Mutations in a minibinder against a bacterial GP-PDE domain-containing protein

The target, a bacterial GP-PDE domain-containing protein: MSHPFLETQLPIAFAHRGGASDAPENTMPAFAKAIELGYTYLETDVHATRDGVLLAFHDDDLSRTCGVAGKISELDYSEVRNARVNGTERIPLLQDIFDAWPEARINIDCKSDAALPPLIEALRLPHVLDKVCVGSFSDKRLSVLRETFGPSLCSSLGPKQVALLRVRSWIGVVKPFEGALAAQIPLKQGPITLTDKRLVDDAHSAGLQVHVWTIDEPDEMEHLLNLGVDGIMTDRPLVLKQILQNKGLWHSPIA

The starting minibinder: DIAEPLAAVLPADLDDPAAKEAFKEFLDELDIDDEESAEALEELLEDNPNALEVFREYRRKKQ

Modelled complex:
């Protein structure tokens, strides 16, 4: 099954949180640098304030990247807006990213229940569903999103579906998944290798693309490309670009 | 180390009724419909005797 988000020459390069190598994660400078390199796919995370403002931000609270206390979902935006990532950068609204790069394709991880209603409203805006893929570590949040938008939504497998894919692959069973178009998975989870050749082949037979996060080492990038994965999410966007260019696989219309 | 993959999807203690029911729901969604696949799953469970017994009981009830 296809969706405009996935219609591109493979493999896809995603700038994970905008690529943290030269700018703070999930900030407008990080996203801008990835776009300047020629990336057409960005990845980000969303949380919402108590009053429903949807932010590009990974953690539940402000402490790690902003150095101040507070869970985002327990604060109004007026309390959050003055926080600075790495002491310098504003926390972006998701809408800031859409406004700045309307042609970019955005992979969005819905990180909290508070983010779900404003994310749904953002997805209703014109042309947004075609340019977004949504994932979450909550099967319940994904179920709500899929019920709301049906086949117009591009989504990735939730944790239960990843477990089904992995176990089915081990026992030689291939069955399709409803509602999802991609397995977006790490190379390993604990002692378990998730992304091996058999799982990639079986995901493809089930109609899924395989996107692997977060891959920053050149030898792991090479390994995954040899396995036939359909995308790589990285914090080091220049490194991945150079590997793809050397293999003749860099397909950016801008540069 | 085949038993460790199932530890990532199973509760450690299937004596908890909620954990046992979650495992049965997983088995329903896994949807094993042939003997070869069922034997492969039993092999994966061999180091988790509680899960193996739940699976064997599950198979008997599905016949």
């Amino acid at each position: 099954m296809s969706h405009p988000f996935l219609e591109t020459q493979l493999p896809i390069a995603f700038a994970h949180r905008g690529g943290a190598s030269d700018a703070p994660e999930n900030t407008m400078p990080a996203f801008a640098k990835a776009i300047e390199l020629g990336y057409t796919y960005l990845e980000t995370d969303v949380h919402a304030t108590r009053d429903g403002v949807l932010l590009a931000f990974h953690d539940d609270d402000l402490s790690r990247t902003c150095g101040v206390a507070g869970k985002i979902s327990e604060l109004d935006y007026s309390e959050v807006r003055n926080a600075r990532v790495n002491g310098t950068e504003r926390i972006p609204l998701l809408q800031d990213i859409f406004d700045a790069w309307p042609e970019a394709r955005i992979n969005i991880d819905c990180k909290s229940d508070a983010a779900l209603p404003p994310l749904i409203e953002a997805l209703r805006l014109p042309h947004v569903l075609d340019k977004v893929c949504v994932g979450s570590f909550s099967d319940k949040r994904l179920s709500v999103l899929r019920e709301t938008f049906g086949p117009s939504l591009c989504s990735s497998l939730g944790p239960k579906q990843v477990a089904l894919l992995r176990v089915r692959s081990w026992i030689g069973v291939v069955k399709p998944f409803e509602g999802a178009l991609a397995a977006q998975i790490p190379l390993k989870q604990g002692p378990i290798t998730l992304t091996d050749k058999r799982l990639v082949d079986d995901a493809h037979s089930a109609g899924l693309q395989v996107h692997v996060w977060t891959i920053d080492e050149p030898d792991e990038m090479e390994h995954l490309l040899n396995l036939g994965v359909d995308g790589i999410m990285t914090d080091r966007p220049l490194v991945l670009k150079q590997i793809l260019q050397n293999k003749g696989l860099w397909h950016s219309p801008i540069a | 180390d085949i038993a460790e993959p199932l530890a990532a999807v199973l509760p450690a203690d299937l004596d908890d009724p909620a954990a046992k029911e979650a495992f049965k729901e997983f088995l329903d969604e896994l949807d094993i419909d042939d003997e070869e696949s069922a034997e492969a799953l039993e092999e994966l469970l061999e180091d988790n005797p509680n899960a193996l017994e739940v699976f064997r009981e599950y198979r008997r009830k599905k016949q």

The site is a helical stretch of the target and its neighboring loops. Nonpolar residues, including Ala163, Leu164, Val167, Trp170 and Ile171, lie beside the positively charged Lys160, Arg168 and Lys175. Below, residues numbered up to 63 are the binder's, and higher numbers are the target's. Every complex is a computed model, and every binding outcome is a prediction drawn from it rather than a measurement.

Round 1 puts methionine in place of Leu41 and glutamate in place of Leu44, both in helix 3. Leu41 only grazes Ile171, while Leu44 rests against Trp170. The variant is predicted to bind more weakly, and the starting design remains the running best. It cannot be placed reliably on the target, so its contacts are unknown. A charge beside the tryptophan ring may be unfavorable, but the methionine could also contribute.

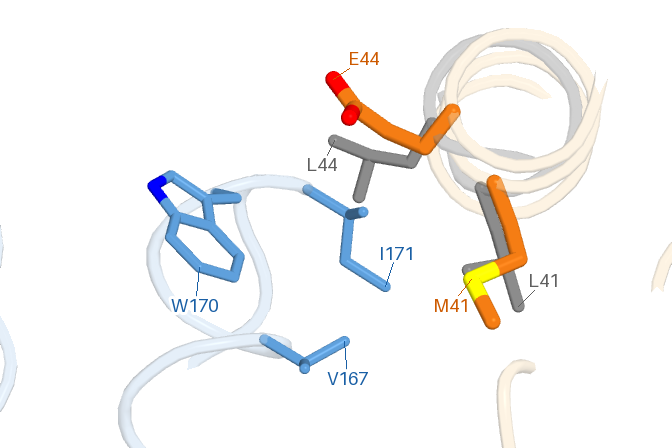
Methionine in place of Leu41 and glutamate in place of Leu44, overlaid on the earlier pose near Val167, Trp170 and Ile171, with old side chains gray, new ones orange and target residues blue. Each close-up shows one of several predicted models, with close polar atoms joined by dashes; the text follows the consensus of the predictions, so the two can differ.

Round 2 tries histidine in place of Pro11, a loop residue with no lasting target contact. Predicted binding is stronger, and the mutation is kept. His11 makes no lasting contact either, but Leu6 now lies against Arg166. Removing the rigid proline may let helix 1 settle differently.

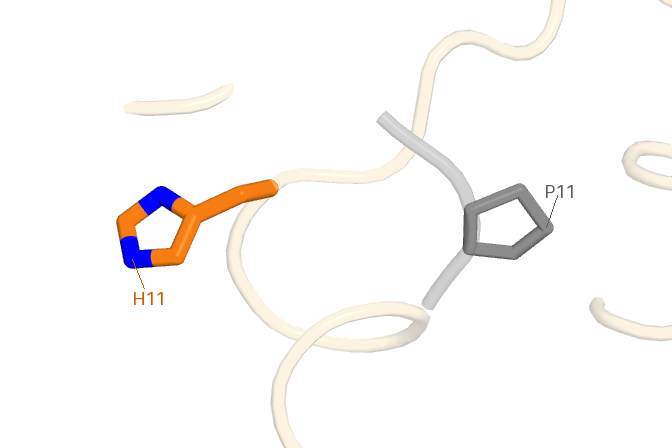
Histidine in place of Pro11, with the old binder overlaid on the new pose and no target residue near enough to show.

Round 3 puts aspartate in place of Glu29 in helix 2. The glutamate forms a salt bridge with Lys160, touches Leu164 and makes a backbone hydrogen bond to Arg168. The result is a predicted gain, and Asp29 joins the running best. All of these interactions persist, so no new contact explains the gain. The shorter side chain may hold its charge near the lysine with less loss of flexibility.

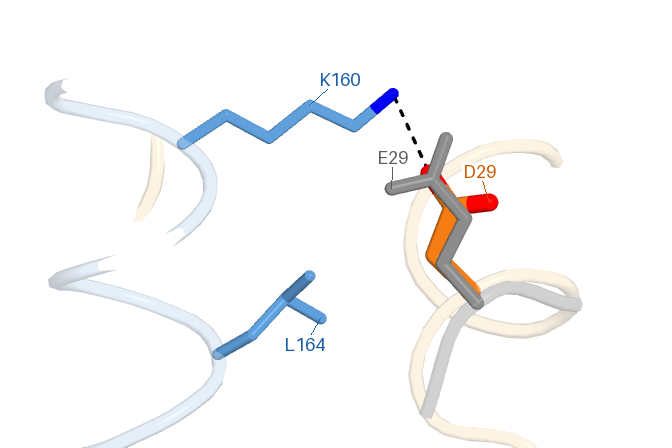
Aspartate in place of Glu29, beside the target's Lys160 and Leu164.

Round 4 combines isoleucine in place of Leu10, which meets Trp170 from helix 1, with glutamine in place of Asp29, the partner of Lys160. Predicted binding is reduced, and both are dropped. Ile10 still reaches Trp170, and Gln29 still touches Lys160 and Leu164, but its neutral amide cannot form the salt bridge. That is a plausible cause, though the isoleucine's share is unknown.

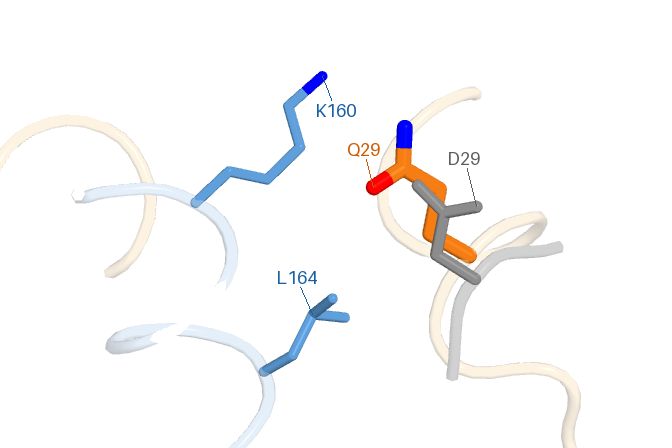
Glutamine in place of Asp29, beside the target's Lys160 and Leu164.

Round 5 changes helix 1, with valine in place of Ile2 and tyrosine in place of Pro5. Ile2 contacts Pro159, Val162 and Leu194, and Pro5 contacts Lys160 and Ala163. This design is expected to be a stronger binder and becomes the running best. Val2 trades Leu194 for Ala163 and Gln189, while Tyr5 adds Pro159 to the proline's contacts. The ring probably covers more surface, and losing proline may steady the helix, but either mutation could be responsible.

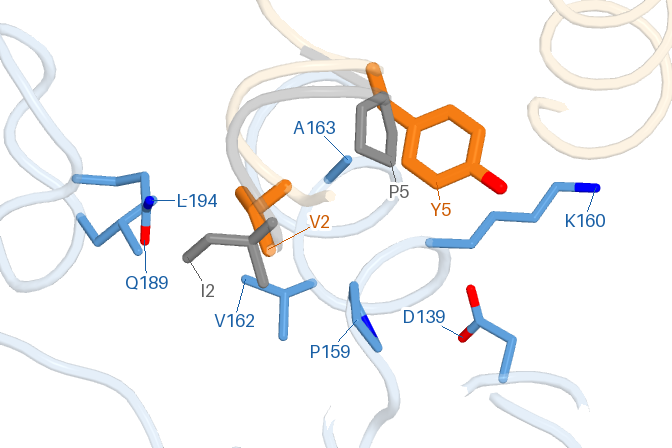
Valine in place of Ile2 and tyrosine in place of Pro5, among target residues including Pro159, Lys160, Val162, Ala163 and Gln189.

Round 6 puts methionine in place of Tyr5, which covers Pro159, Lys160 and Ala163, and glutamate in place of Asp29, which pairs with Lys160. Predicted binding is far weaker, so neither is kept. Met5 misses Pro159, and this time Glu29 forms no salt bridge. Val2 also leaves Ala163, while Ala3 meets Gln189. Losing the ring and the charge pair together may account for the size of the drop.

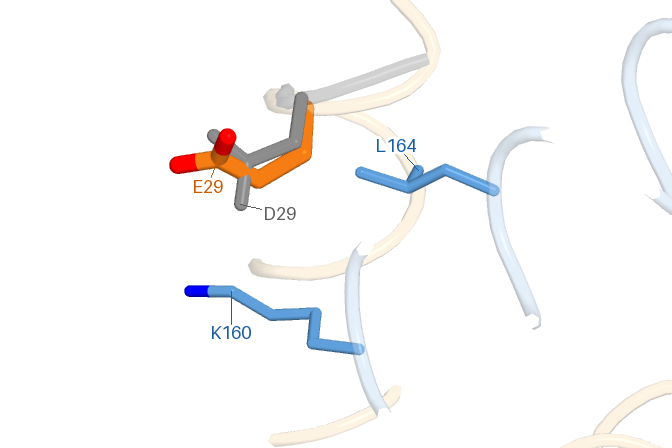
Glutamate in place of Asp29, beside the target's Lys160 and Leu164.

Round 7 tests lysine in place of Leu44, the helix 3 residue against Trp170. The outcome is a predicted loss, and leucine stays. Lys44 still touches the ring, but Val2 loses Ala163. Together with round 1, this suggests that the position suits a nonpolar side chain better than either charge.

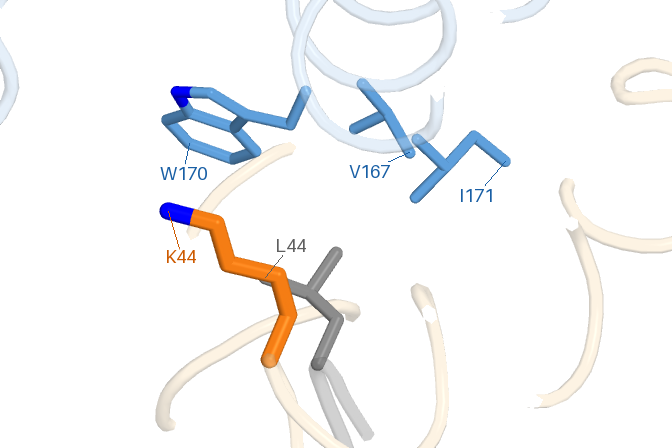
Lysine in place of Leu44, near the target's Val167, Trp170 and Ile171.

Round 8 puts glutamine in place of Asp1, which brushes Pro159 at the start of the chain, and leucine in place of Lys24, a helix 2 residue with no regular target contact. The variant is predicted to bind more tightly, and both carry forward. Gln1 only skims Phe137 and Pro159, and Leu24 stays off the interface. Elsewhere, Tyr5 gains a hydrogen bond to Asp139, Ser37 gains one to the backbone of Ile171, and Ala3 meets Gln189, although Leu6 leaves Trp170. The benefit seems indirect, perhaps a small shift in how the binder sits.

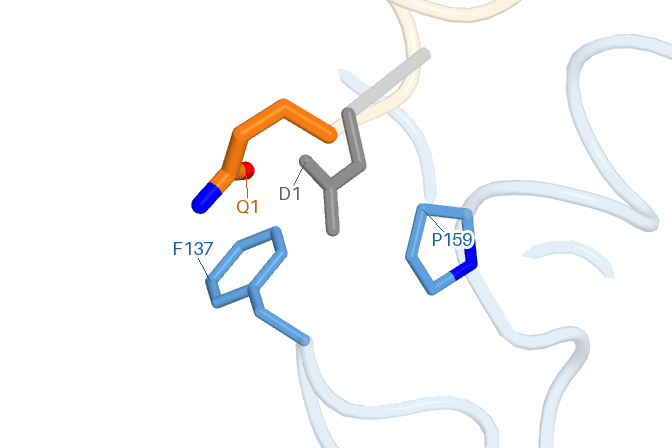
Glutamine in place of Asp1, near the target's Phe137 and Pro159.

Round 9 tries proline in place of Tyr5, now bonded to Asp139, and serine in place of Asp29, still paired with Lys160. A large predicted loss follows, and the running best stands. Pro5 lacks the Asp139 and Ala163 contacts, and Ser29 offers Lys160 a hydrogen bond instead of a salt bridge. Val2 also loses Pro159, and Ser37 its bond to Ile171. As in round 6, positions 5 and 29 change together, so their effects cannot be separated.

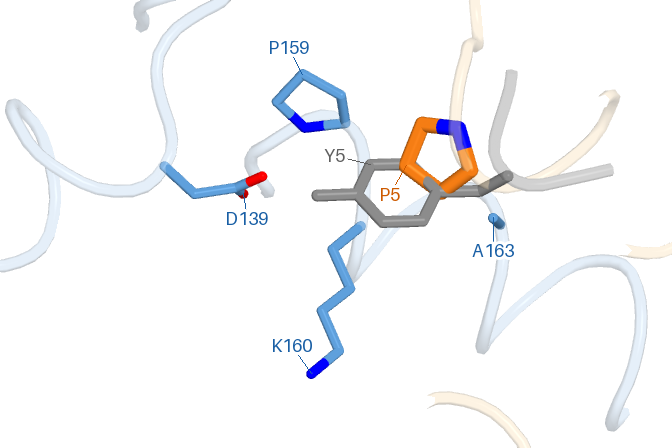
Proline in place of Tyr5, with the target's Asp139, Pro159, Lys160 and Ala163.

Round 10 puts valine in place of Ala3, which touches Gln189 from helix 1. Predicted binding is weaker, and alanine is retained. Val3 touches the same residue, so the contacts leave the result unexplained. Valine's branched side chain may fit less well, and it generally favors a helix less than alanine does.

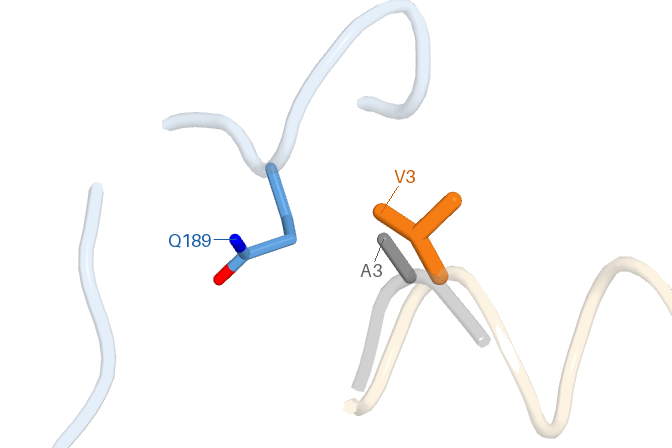
Valine in place of Ala3, beside the target's Gln189.

Round 11 puts methionine in place of Leu14 and serine in place of Asp34, both loop residues without a persistent target contact. Predicted binding is improved, and both enter the running best. Neither new residue engages the target, but Asp33 now lies against Lys175, its salt bridge partner. The neighboring serine may help that loop settle, though neither mutation is tested alone.

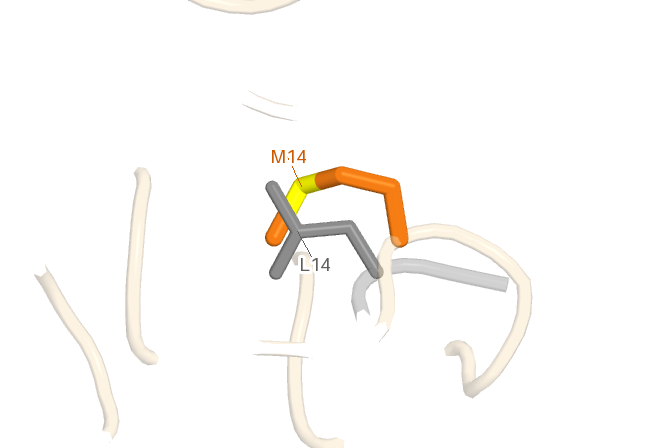
Methionine in place of Leu14, with no target residue near enough to show.

Round 12 tries tyrosine in place of Leu10, which leans on Trp170. This variant is expected to be a weaker binder and is set aside. Tyr10 keeps that contact, so the cause is unclear. Leucine's shape may simply fit best, which would also agree with round 4.

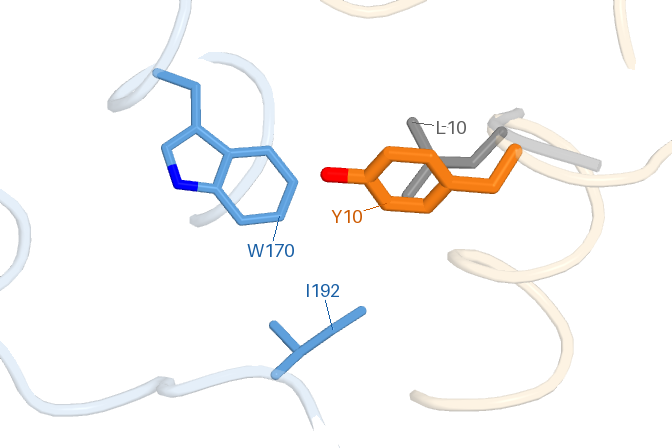
Tyrosine in place of Leu10, near the target's Trp170 and Ile192.

Round 13 combines serine in place of Gln1, which grazes Pro159, with arginine in place of Lys61, off the interface in helix 4. Predicted binding is essentially unchanged, and neither is adopted. Ser1 touches Pro159 just as lightly, and Arg61 keeps the positive charge without engaging the target.

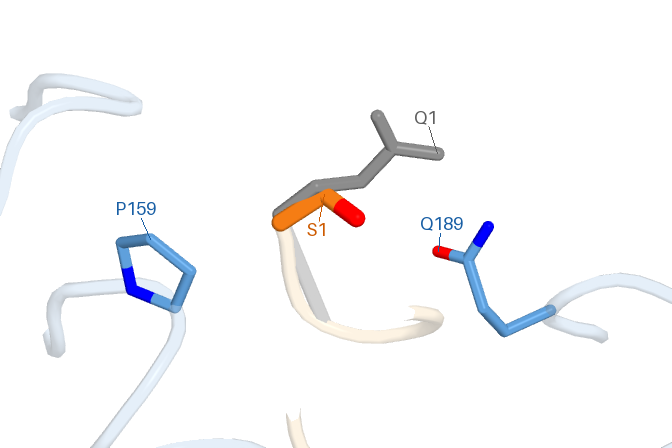
Serine in place of Gln1, near the target's Pro159 and Gln189.

Round 14 tests serine in place of Gln1 alone, at the same glancing contact with Pro159. Predicted binding again stays about level, and Gln1 remains. The contact is still faint, suggesting that neither side chain adds much to the interface.

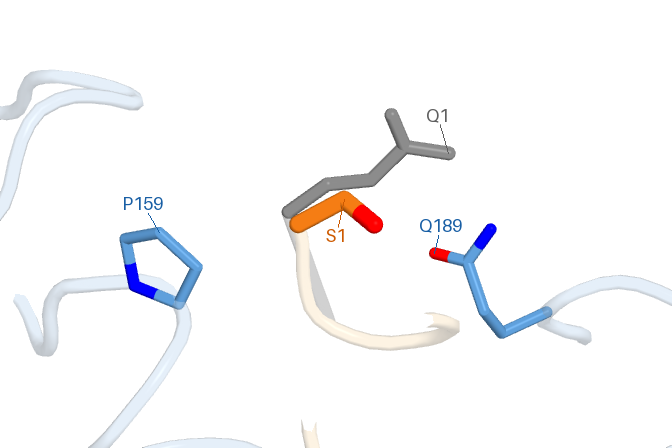
Serine in place of Gln1 as a single mutation, with the target's Pro159 and Gln189.

Round 15 puts leucine in place of Phe26, which lies across Ala163, Leu164 and Val167 from helix 2. The variant is predicted to bind about as tightly, and the running best keeps Phe26. Leu26 contacts Lys160 instead, while Val9 picks up Val167. This rearrangement may make up for the missing ring.

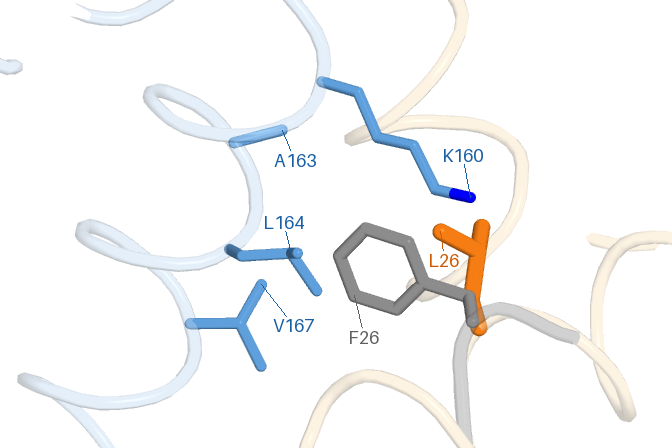
Leucine in place of Phe26, with the target's Lys160, Ala163, Leu164 and Val167.

Round 16 puts glycine in place of Asp31 and glutamate in place of Asp33. Both aspartates sit in the loop after helix 2 and form salt bridges with Lys175. Predicted binding is reduced, and both mutations are discarded. Gly31 only brushes Val173 and Lys175, and Glu33 holds no stable contact. Residues 1 to 3 gain backbone hydrogen bonds to Gln189, but Tyr5 loses Asp139 and Pro159, and Leu6 loses Arg166. Releasing Lys175 probably lets the binder shift along the site.

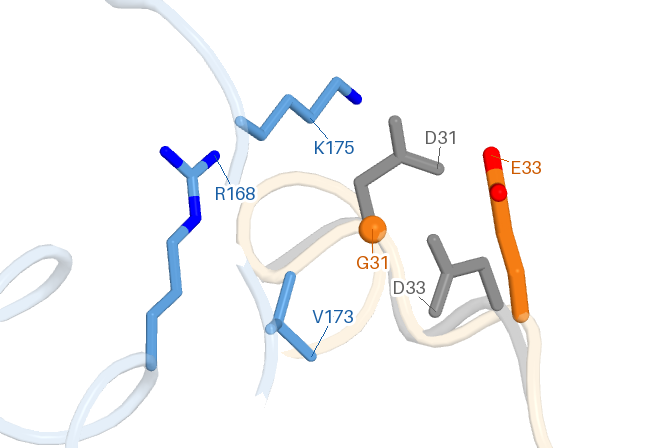
Glycine in place of Asp31 and glutamate in place of Asp33, near the target's Arg168, Val173 and Lys175.

The best design overall comes from round 11 and is predicted to bind far more tightly than the start, with a confidently modeled interface. It carries Gln1, Val2, Tyr5, His11, Met14, Leu24, Asp29 and Ser34.

Its sequence: QVAEYLAAVLHADMDDPAAKEAFLEFLDDLDIDSEESAEALEELLEDNPNALEVFREYRRKKQ

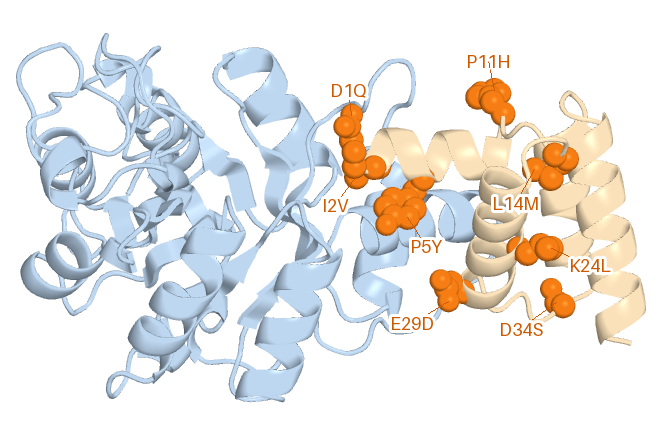
The final complex, with the target pale blue, the binder pale orange and side chains that differ from the start as orange spheres.

For this target, the predictions favor a nonpolar binder face bordered by short acidic side chains. Val2, Leu6, Phe26 and Leu30 cover the stretch from Pro159 to Val167, Leu10 and Leu44 meet Trp170, and Ile32, Ala40 and Leu41 gather around Ile171, whose backbone bonds to Ser37. Tyrosine suits position 5, where it covers Pro159 and bonds to Asp139. Aspartate is favored at position 29 for Lys160, and at positions 31 and 33 for Lys175. Leucine is tolerated at position 26 and serine at position 1, and mutations away from the interface can also improve predicted binding.

The predictions argue against a charge at position 44, valine at position 3, tyrosine at position 10 and giving up the salt bridges to Lys175. The largest predicted losses come from replacing Tyr5 and Asp29 together.